A helix with exposed hydrophobic side chains and charged residues along its edges poses an awkward chemical problem: a binder has to cover the greasy surface without stranding a charge away from water. That is the situation at this site on dihydroneopterin aldolase from Methanosarcinales. The structures and changes in binding described here are all computed, not measured.

The target sequence is: MKHRIISSGEQAVFEAGIKLGALYHQFTGAPISPTSVDSMEKAIEESIALQPYVINITVKIDRDIINARLNKFGYCEIEGRMLDITLITRVGCSTATVRLSYDSKLEYPLMKILQIEEN

The starting design, a 69-residue minibinder, is: GKKRTVTRKAKNITLTAIFDEDTNELYLQLRWNGSPFVVELELDFDDDVDDDELEEYAEQFFERAKRDQ

Predicted starting complex, target first:
Amino acid sequence: MKHRIISSGEQAVFEAGIKLGALYHQFTGAPISPTSVDSMEKAIEESIALQPYVINITVKIDRDIINARLNKFGYCEIEGRMLDITLITRVGCSTATVRLSYDSKLEYPLMKILQIEEN
Amino acid sequence: GKKRTVTRKAKNITLTAIFDEDTNELYLQLRWNGSPFVVELELDFDDDVDDDELEEYAEQFFERAKRDQ
Repeated sequence: MKHRIISSGEQAVFEAGIKLGALYHQFTGAPISPTSVDSMEKAIEESIALQPYVINITVKIDRDIINARLNKFGYCEIEGRMLDITLITRVGCSTATVRLSYDSKLEYPLMKILQIEEN
Repeated sequence: GKKRTVTRKAKNITLTAIFDEDTNELYLQLRWNGSPFVVELELDFDDDVDDDELEEYAEQFFERAKRDQ
């Protein structure tokens, strides 16, 4: 039986993808407003940072889209196109930096691997 | 080129493992139900991956993804 060993870099990238996808699923649809967005960004960052393999996460939710979508009660729902998230994970000696952001050409949120470092 | 596919599903997620026989590349695609978001990992291989190995890779990554749910 032939066996390819999955590298720690590949594992780090997969862990980042899992976290970003779970984040997307968990938080899209949640209510958000111009006054709550800072707290929401911090809450998401702190929640994800507790999870295994996570070194750092930065969450930005697009305020311009929020303001454009407010209902008569002063809020909207988090949508994928609002999200700009950079996540850093580490497995063993490998560190992956991955970004989730809206790709206007594809018209959907796209995860990109920015860097894999071996330390 | 010919592609072989293994799919694993749970309530909230679907993992699709696709092996491309022309390029010896394995694509691991993870989708959440009701979401347009797809996580994809591409793994390069020197040689063909047989059906048992493809099933093992799919199961390994699927179980990892399920644990985070």

The binder lays Trp32, Phe37, Val39, Leu41 and Leu43, from two strands and the loop between them, along the target helix from His25 back to Glu10. Its own helix runs alongside, placing Phe61 on target Phe14, Arg64 by target Glu15, and Tyr57 against the target's N-terminal segment. This design is the first baseline, and a variant replaces the baseline only by improving on it.

The first step mutates binder Glu53 to Asp and Glu56 to Asp, and the way I see it, the pair is a non-event for predicted binding. Both helix residues keep their charge and lose a methylene. Asp53 still rests on target Met1, while position 56 gives up only a glancing touch on target His3, so the extra reach seems to matter little. The baseline stays.

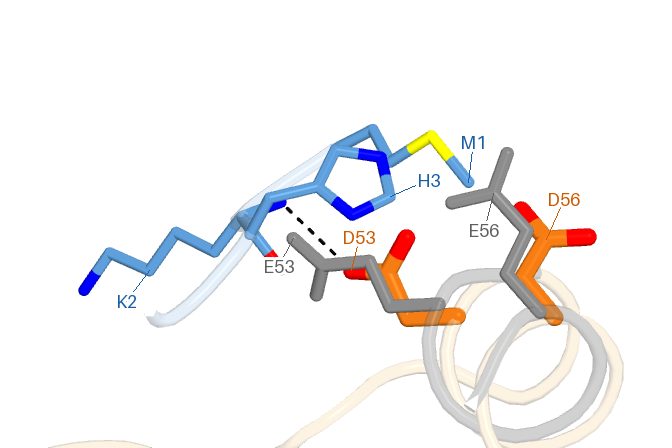
Binder Glu53 to Asp and Glu56 to Asp, with old side chains in gray, new ones in orange, and target Met1, Lys2 and His3 in blue. Each close-up shows one of several predicted models, with close polar atoms joined by dashes; the description keeps to bonds found in a majority of the models.

If you mutate Phe37 to Trp and Glu53 to Val in this binder, predicted binding goes down. Phe37 sits among target Leu20, Gly21, Tyr24, Leu100, Pro109 and Met111, and the variant has no reliable placement to compare with that. An indole may be too large for the hollow, but valine is also a poor helix former at 53, so either could be responsible. Neither is kept.

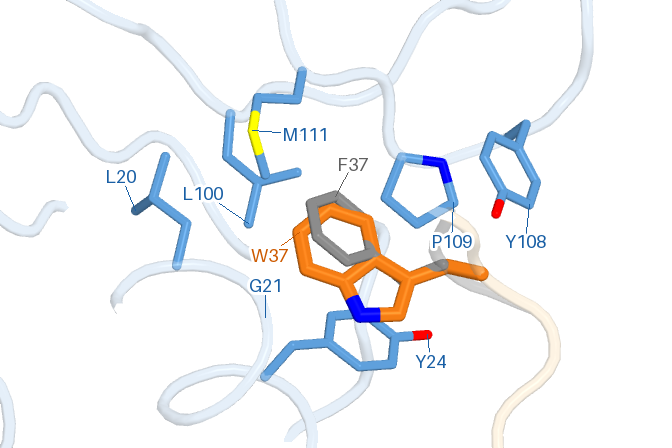
Binder Phe37 to Trp among target Leu20, Gly21, Tyr24, Leu100, Tyr108, Pro109 and Met111.

Here binder Val39 to Ile, together with Glu53 to Asp, lowers modelled binding. Val39 lies against target Gly17 and Met111, and Glu53 against target Met1, but the new contacts are uncertain. Since Asp53 is tolerated in the first step, the added methyl at 39 is a suspect, though the trouble could equally lie in the combination. Both are dropped.

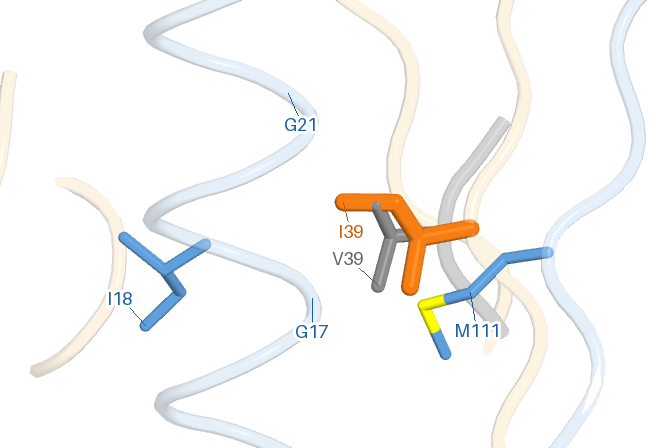
Binder Val39 to Ile beside target Gly17, Ile18, Gly21 and Met111.

The computed outcome of binder Leu15 to Tyr and Asp44 to Thr is a loss of binding to the target. Leu15 only grazes target Phe14, and Asp44 makes a backbone hydrogen bond to target Arg4, which threonine could in principle keep. With no dependable model of the variant complex, the contacts do not explain the loss. The baseline is unchanged.

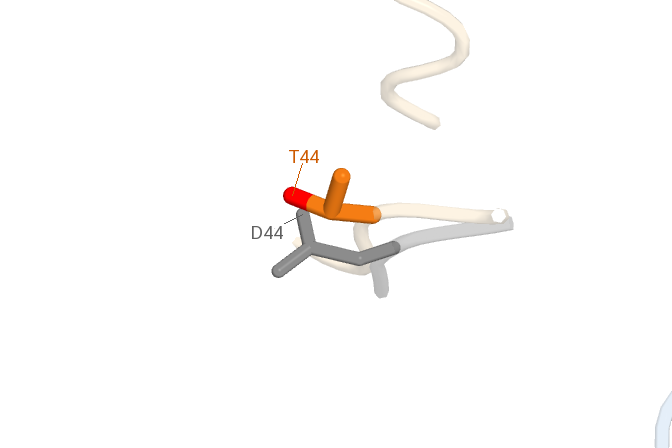
Binder Asp44 to Thr, overlaid on the baseline pose, with no target residue near enough to draw.

Mutating Tyr57 to Leu and Ala65 to Val is predicted to make the binder looser than the baseline. Tyr57 packs against target Ile6 and hydrogen bonds to the backbone of target Arg4, a bond leucine's side chain cannot make. Ala65 meets target Ile18, where a branched side chain may crowd. Both explanations are plausible, but the variant's position is unresolved, and it is set aside.

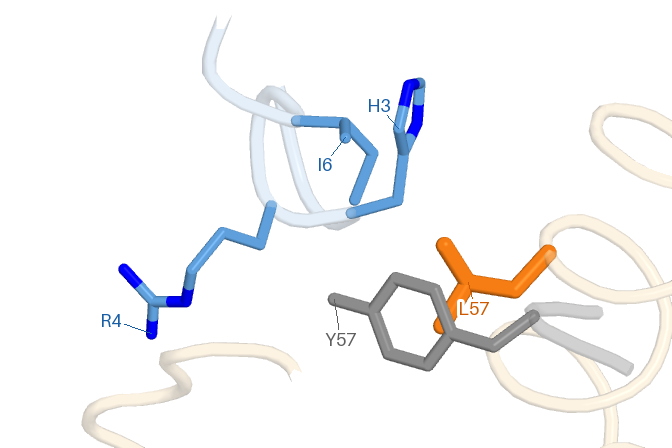
Binder Tyr57 to Leu near target His3, Arg4 and Ile6.

As I read the prediction, binder Leu43 to Arg with Phe61 to His is a loss for binding. Leu43 rests on target Glu10, so one could imagine arginine forming a salt bridge there, but no trustworthy pose emerges to show one. Histidine, meanwhile, offers target Phe14 a smaller, more polar ring than Phe61 does. I cannot separate the two effects, and neither mutation goes forward.

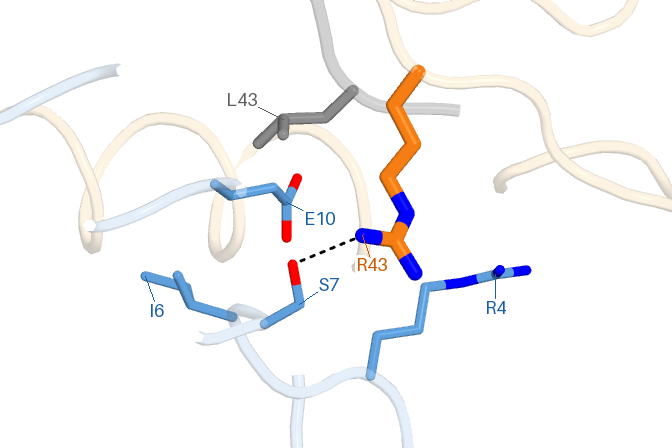
Binder Leu43 to Arg with target Arg4, Ile6, Ser7 and Glu10.

If you change Pro36 to Lys and Phe37 to Leu in the binder's loop, computed binding goes down. Both original residues touch target Tyr24, and the mutated loop cannot be placed with confidence. Losing proline may loosen the loop, and leucine may fill the hollow less well than a flat aromatic ring. The starting design remains the baseline.

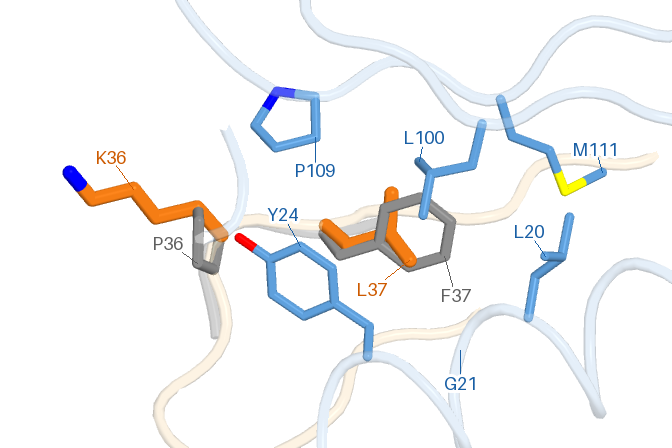
Binder Phe37 to Leu and Pro36 to Lys by target Leu20, Gly21, Tyr24, Leu100, Pro109 and Met111.

Here binder Phe45 to Tyr, paired with Ala65 to Ile, lowers predicted binding. Phe45 lies along target Arg4 and Ala65 against target Ile18; where their replacements sit is unclear. This is the second losing variant with a β-branched residue at 65, which suggests crowding or a strained helix, although neither step tests that position alone. The pair is discarded.

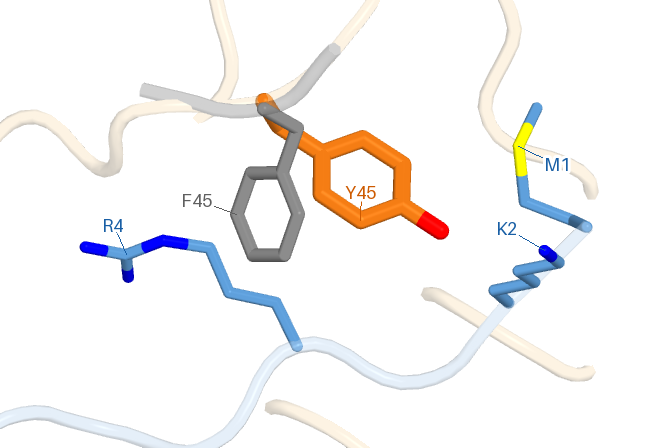
Binder Phe45 to Tyr next to target Met1, Lys2 and Arg4.

The modelled outcome of binder Val39 to Ile and Arg67 to Ser is no real change in binding. Ile39 keeps target Gly17 and trades Met111 for Gly21, while binder Val38 gains a backbone hydrogen bond to target Tyr108. Ser67 loses only a faint contact with target Glu15. So isoleucine can fit at 39, and its earlier loss alongside Asp53 seems to depend on context. With no gain, the baseline stays.

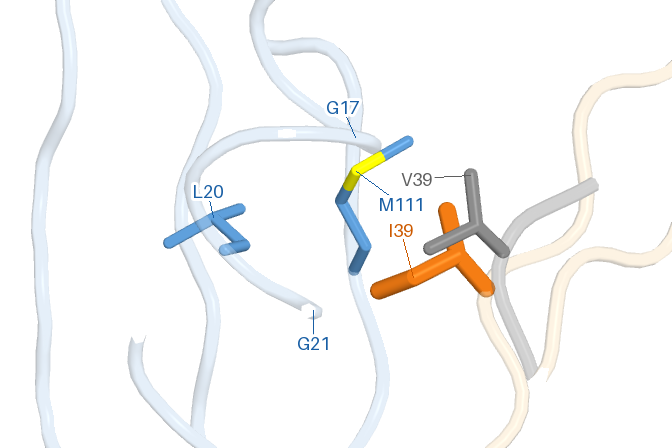
Binder Val39 to Ile with target Gly17, Leu20, Gly21 and Met111.

Mutating Val39 to Tyr and Phe61 to Leu is expected to give a looser binder than the baseline. Val39 faces target Gly17, where the lack of a side chain lets the strand come close, probably too close for tyrosine. Leucine at 61 also removes an aromatic partner of target Phe14. No convincing complex is available to decide between these readings, and both mutations are dropped.

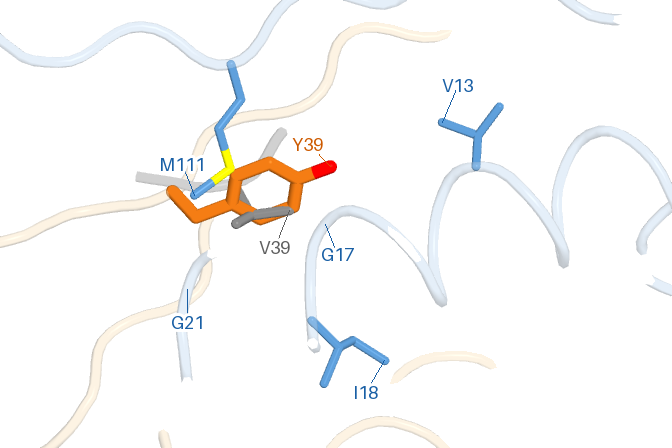
Binder Val39 to Tyr among target Val13, Gly17, Ile18, Gly21 and Met111.

The way I see it, binder Lys11 to Gly with Leu28 to Ile is a gain for predicted binding. Leu28 has no lasting target contact, whereas Ile28 reaches target Phe14, and its β-branching suits a strand. Position 11 stays off the target, though glycine may ease its loop. Elsewhere, binder Asn33 gains a backbone hydrogen bond to target His25, and binder Ala65 leaves target Ile18. Either mutation could account for the gain, and both enter the new baseline.

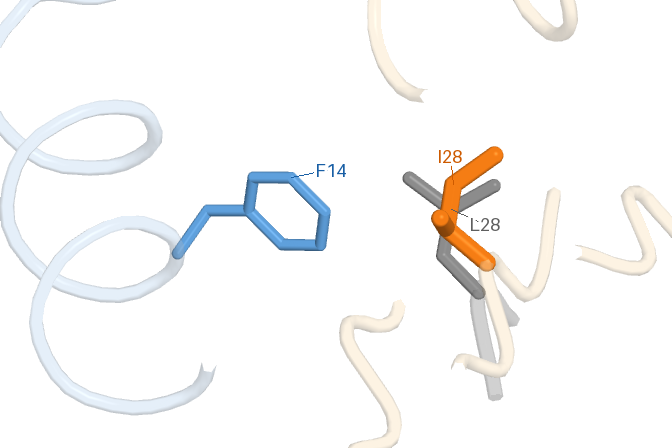
Binder Leu28 to Ile beside target Phe14.

If you now mutate Asn12 to Lys and Arg64 to Ala in the binder, predicted binding goes up sharply. Lys12 leans on target His25, which asparagine only brushes. Position 64 surrenders a salt bridge with target Glu15 and a hydrogen bond to target Gln11, and the alanine packs against target Phe14 instead. Binder Asp68 gains packing on target Lys19, while binder Glu53 leaves target Met1.

Exposed salt bridges often earn little once desolvation and side-chain ordering are paid for, and a small, helix-favoring residue may let the surfaces settle closer. That is an inference, and Lys12 may share the credit. Both are carried forward.

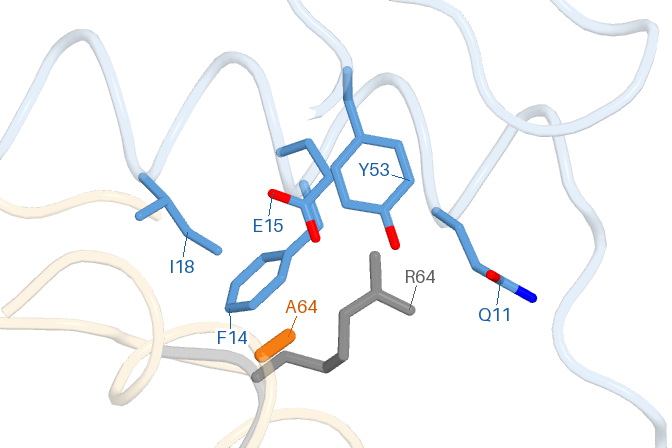
Binder Arg64 to Ala with target Gln11, Phe14, Glu15, Ile18 and Tyr53.

Here binder Trp32 to Tyr, with Val39 to Ile, greatly lowers computed binding. The indole of Trp32 spans target Ile18, Gly21, Ala22 and His25, a shallow patch that tyrosine would probably cover less fully. I suspect that mutation, but the variant has no well-defined pose, and Ile39, opposite target Gly17, has appeared in both a neutral pair and a losing one. Neither is kept.

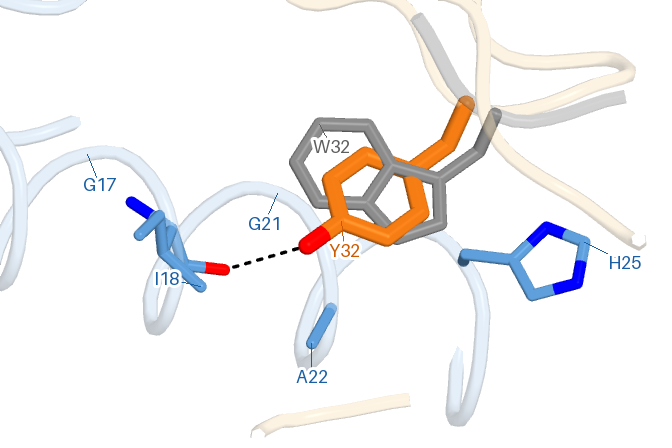
Binder Trp32 to Tyr over target Gly17, Ile18, Gly21, Ala22 and His25.

The predicted outcome of binder Asp48 to Asn and Glu53 to Phe is a large loss of binding. Asp48 is a loop residue with no stable target contact, and Glu53 now rests on target His3. Removing two negative charges might weaken attraction to the target's basic N-terminal segment, but without a credible placement that remains a guess. The baseline holds.

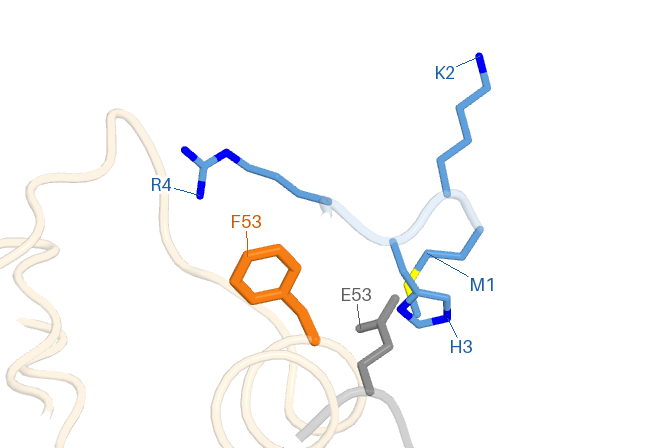
Binder Glu53 to Phe near target Met1, Lys2, His3 and Arg4.

Val49 to Ile, on its own, is predicted to make the binder much looser than the baseline. Neither side chain makes a persistent target contact from this loop, so the contacts do not explain the result. An effect on the binder's own packing is possible. Valine stays.

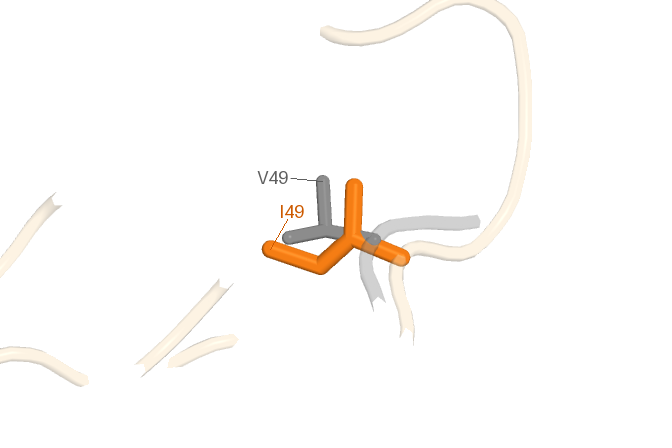
Binder Val49 to Ile, with no target residue close enough to be shown.

To my eye, binder Phe37 to Met is a heavy loss for modelled binding. In this baseline the ring touches target Gly21, Tyr24, Leu100 and Met111, whereas methionine keeps only Tyr24. The hydrogen bond from binder Asn33 to target His25 also goes. This step isolates position 37 and suggests that hydrophobicity is not enough without the ring's shape. Phenylalanine is retained.

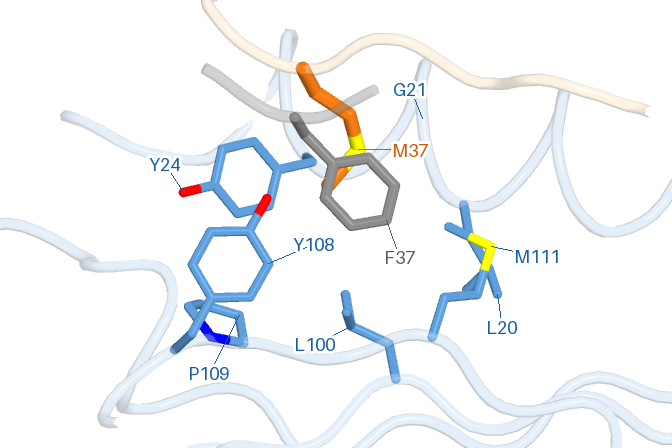
Binder Phe37 to Met among target Leu20, Gly21, Tyr24, Leu100, Tyr108, Pro109 and Met111.

If you mutate Gln60 to Asn in the binder's helix, predicted binding goes down steeply. Glutamine just reaches target Ile6 and Gln11, and the shorter asparagine holds neither. Farther away, binder Leu30 loses target Ile18 and binder Asn33 loses its bond to target His25. The local change looks too small for the penalty, so I suspect a shift in how the whole binder sits. The mutation is dropped.

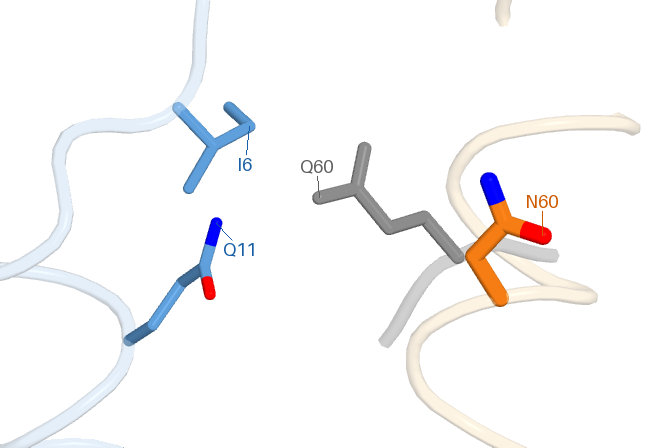
Binder Gln60 to Asn with target Ile6 and Gln11.

Here binder Gln60 to Leu raises predicted binding. The marginal contacts with target Ile6 and Gln11 give way to definite packing against Ile6. Leucine is about as long as asparagine, so the contrast between them probably reflects its nonpolar surface and greater liking for a helix. Leu60 joins the baseline.

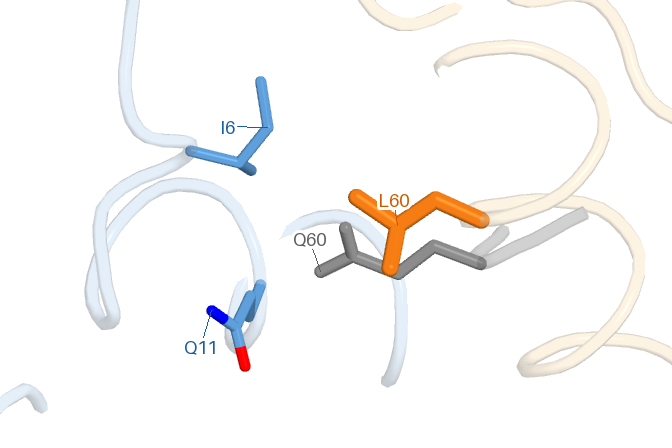
Binder Gln60 to Leu with target Ile6 and Gln11.

The computed outcome of binder Asn24 to Leu and Glu25 to Thr is no real change in binding. These strand positions make no regular contact with the target before or after, so the added hydrophobic surface presumably has nothing to meet. The baseline stays.

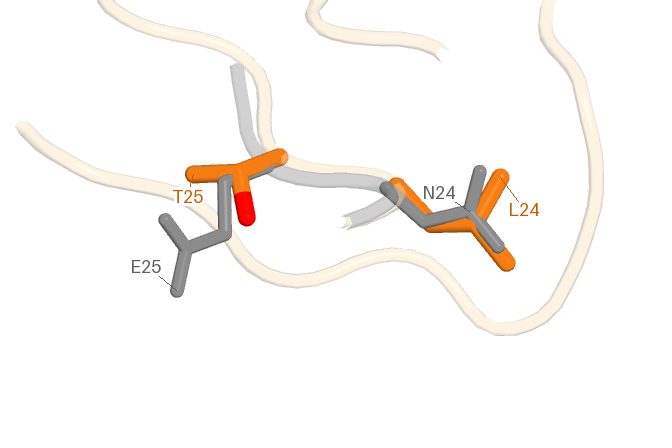
Binder Asn24 to Leu and Glu25 to Thr, with no target residue near enough to draw.

The best design therefore carries Lys11 to Gly, Asn12 to Lys, Leu28 to Ile, Gln60 to Leu and Arg64 to Ala. It is predicted to bind far better than the start, with a confidently modelled interface. Its sequence is: GKKRTVTRKAGKITLTAIFDEDTNELYIQLRWNGSPFVVELELDFDDDVDDDELEEYAELFFEAAKRDQ

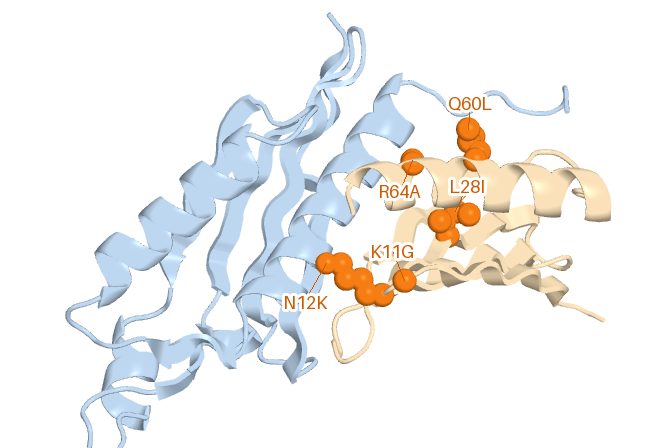
The final complex, with the target in pale blue, the binder in pale orange, and side chains that differ from the start as orange spheres.

What the predictions favor is close-fitting nonpolar cover for the target helix. Target Phe14 is surrounded by binder Ile28, Leu41, Phe61 and the small Ala64, and target Ile6 by binder Tyr57, Leu60 and Phe61. At the other end, they favor a broad tryptophan at binder position 32, phenylalanine at 37 in the hollow by target Tyr24, and a compact aliphatic residue at 39 over target Gly17. Hydrogen bonds involving backbone groups secure the edges at target Arg4, His25 and Tyr108. Single mutations support binder Phe37 and Leu60 directly; the other preferences, including Gly11 and Lys12, rest on paired mutations or modelled contacts.

The predictions argue against larger or slimmer substitutes for binder Phe37, asparagine at 60, and isoleucine at 49, even though that position has no steady hold on the target. More tentatively, they disfavor a bulky ring at 39, β-branching at 65, loss of the aromatics at 57 and 61, and removing both acids at 48 and 53. The salt bridge to target Glu15 appears dispensable, and the best-scoring designs have a small nonpolar side chain at 64, tucked against target Phe14.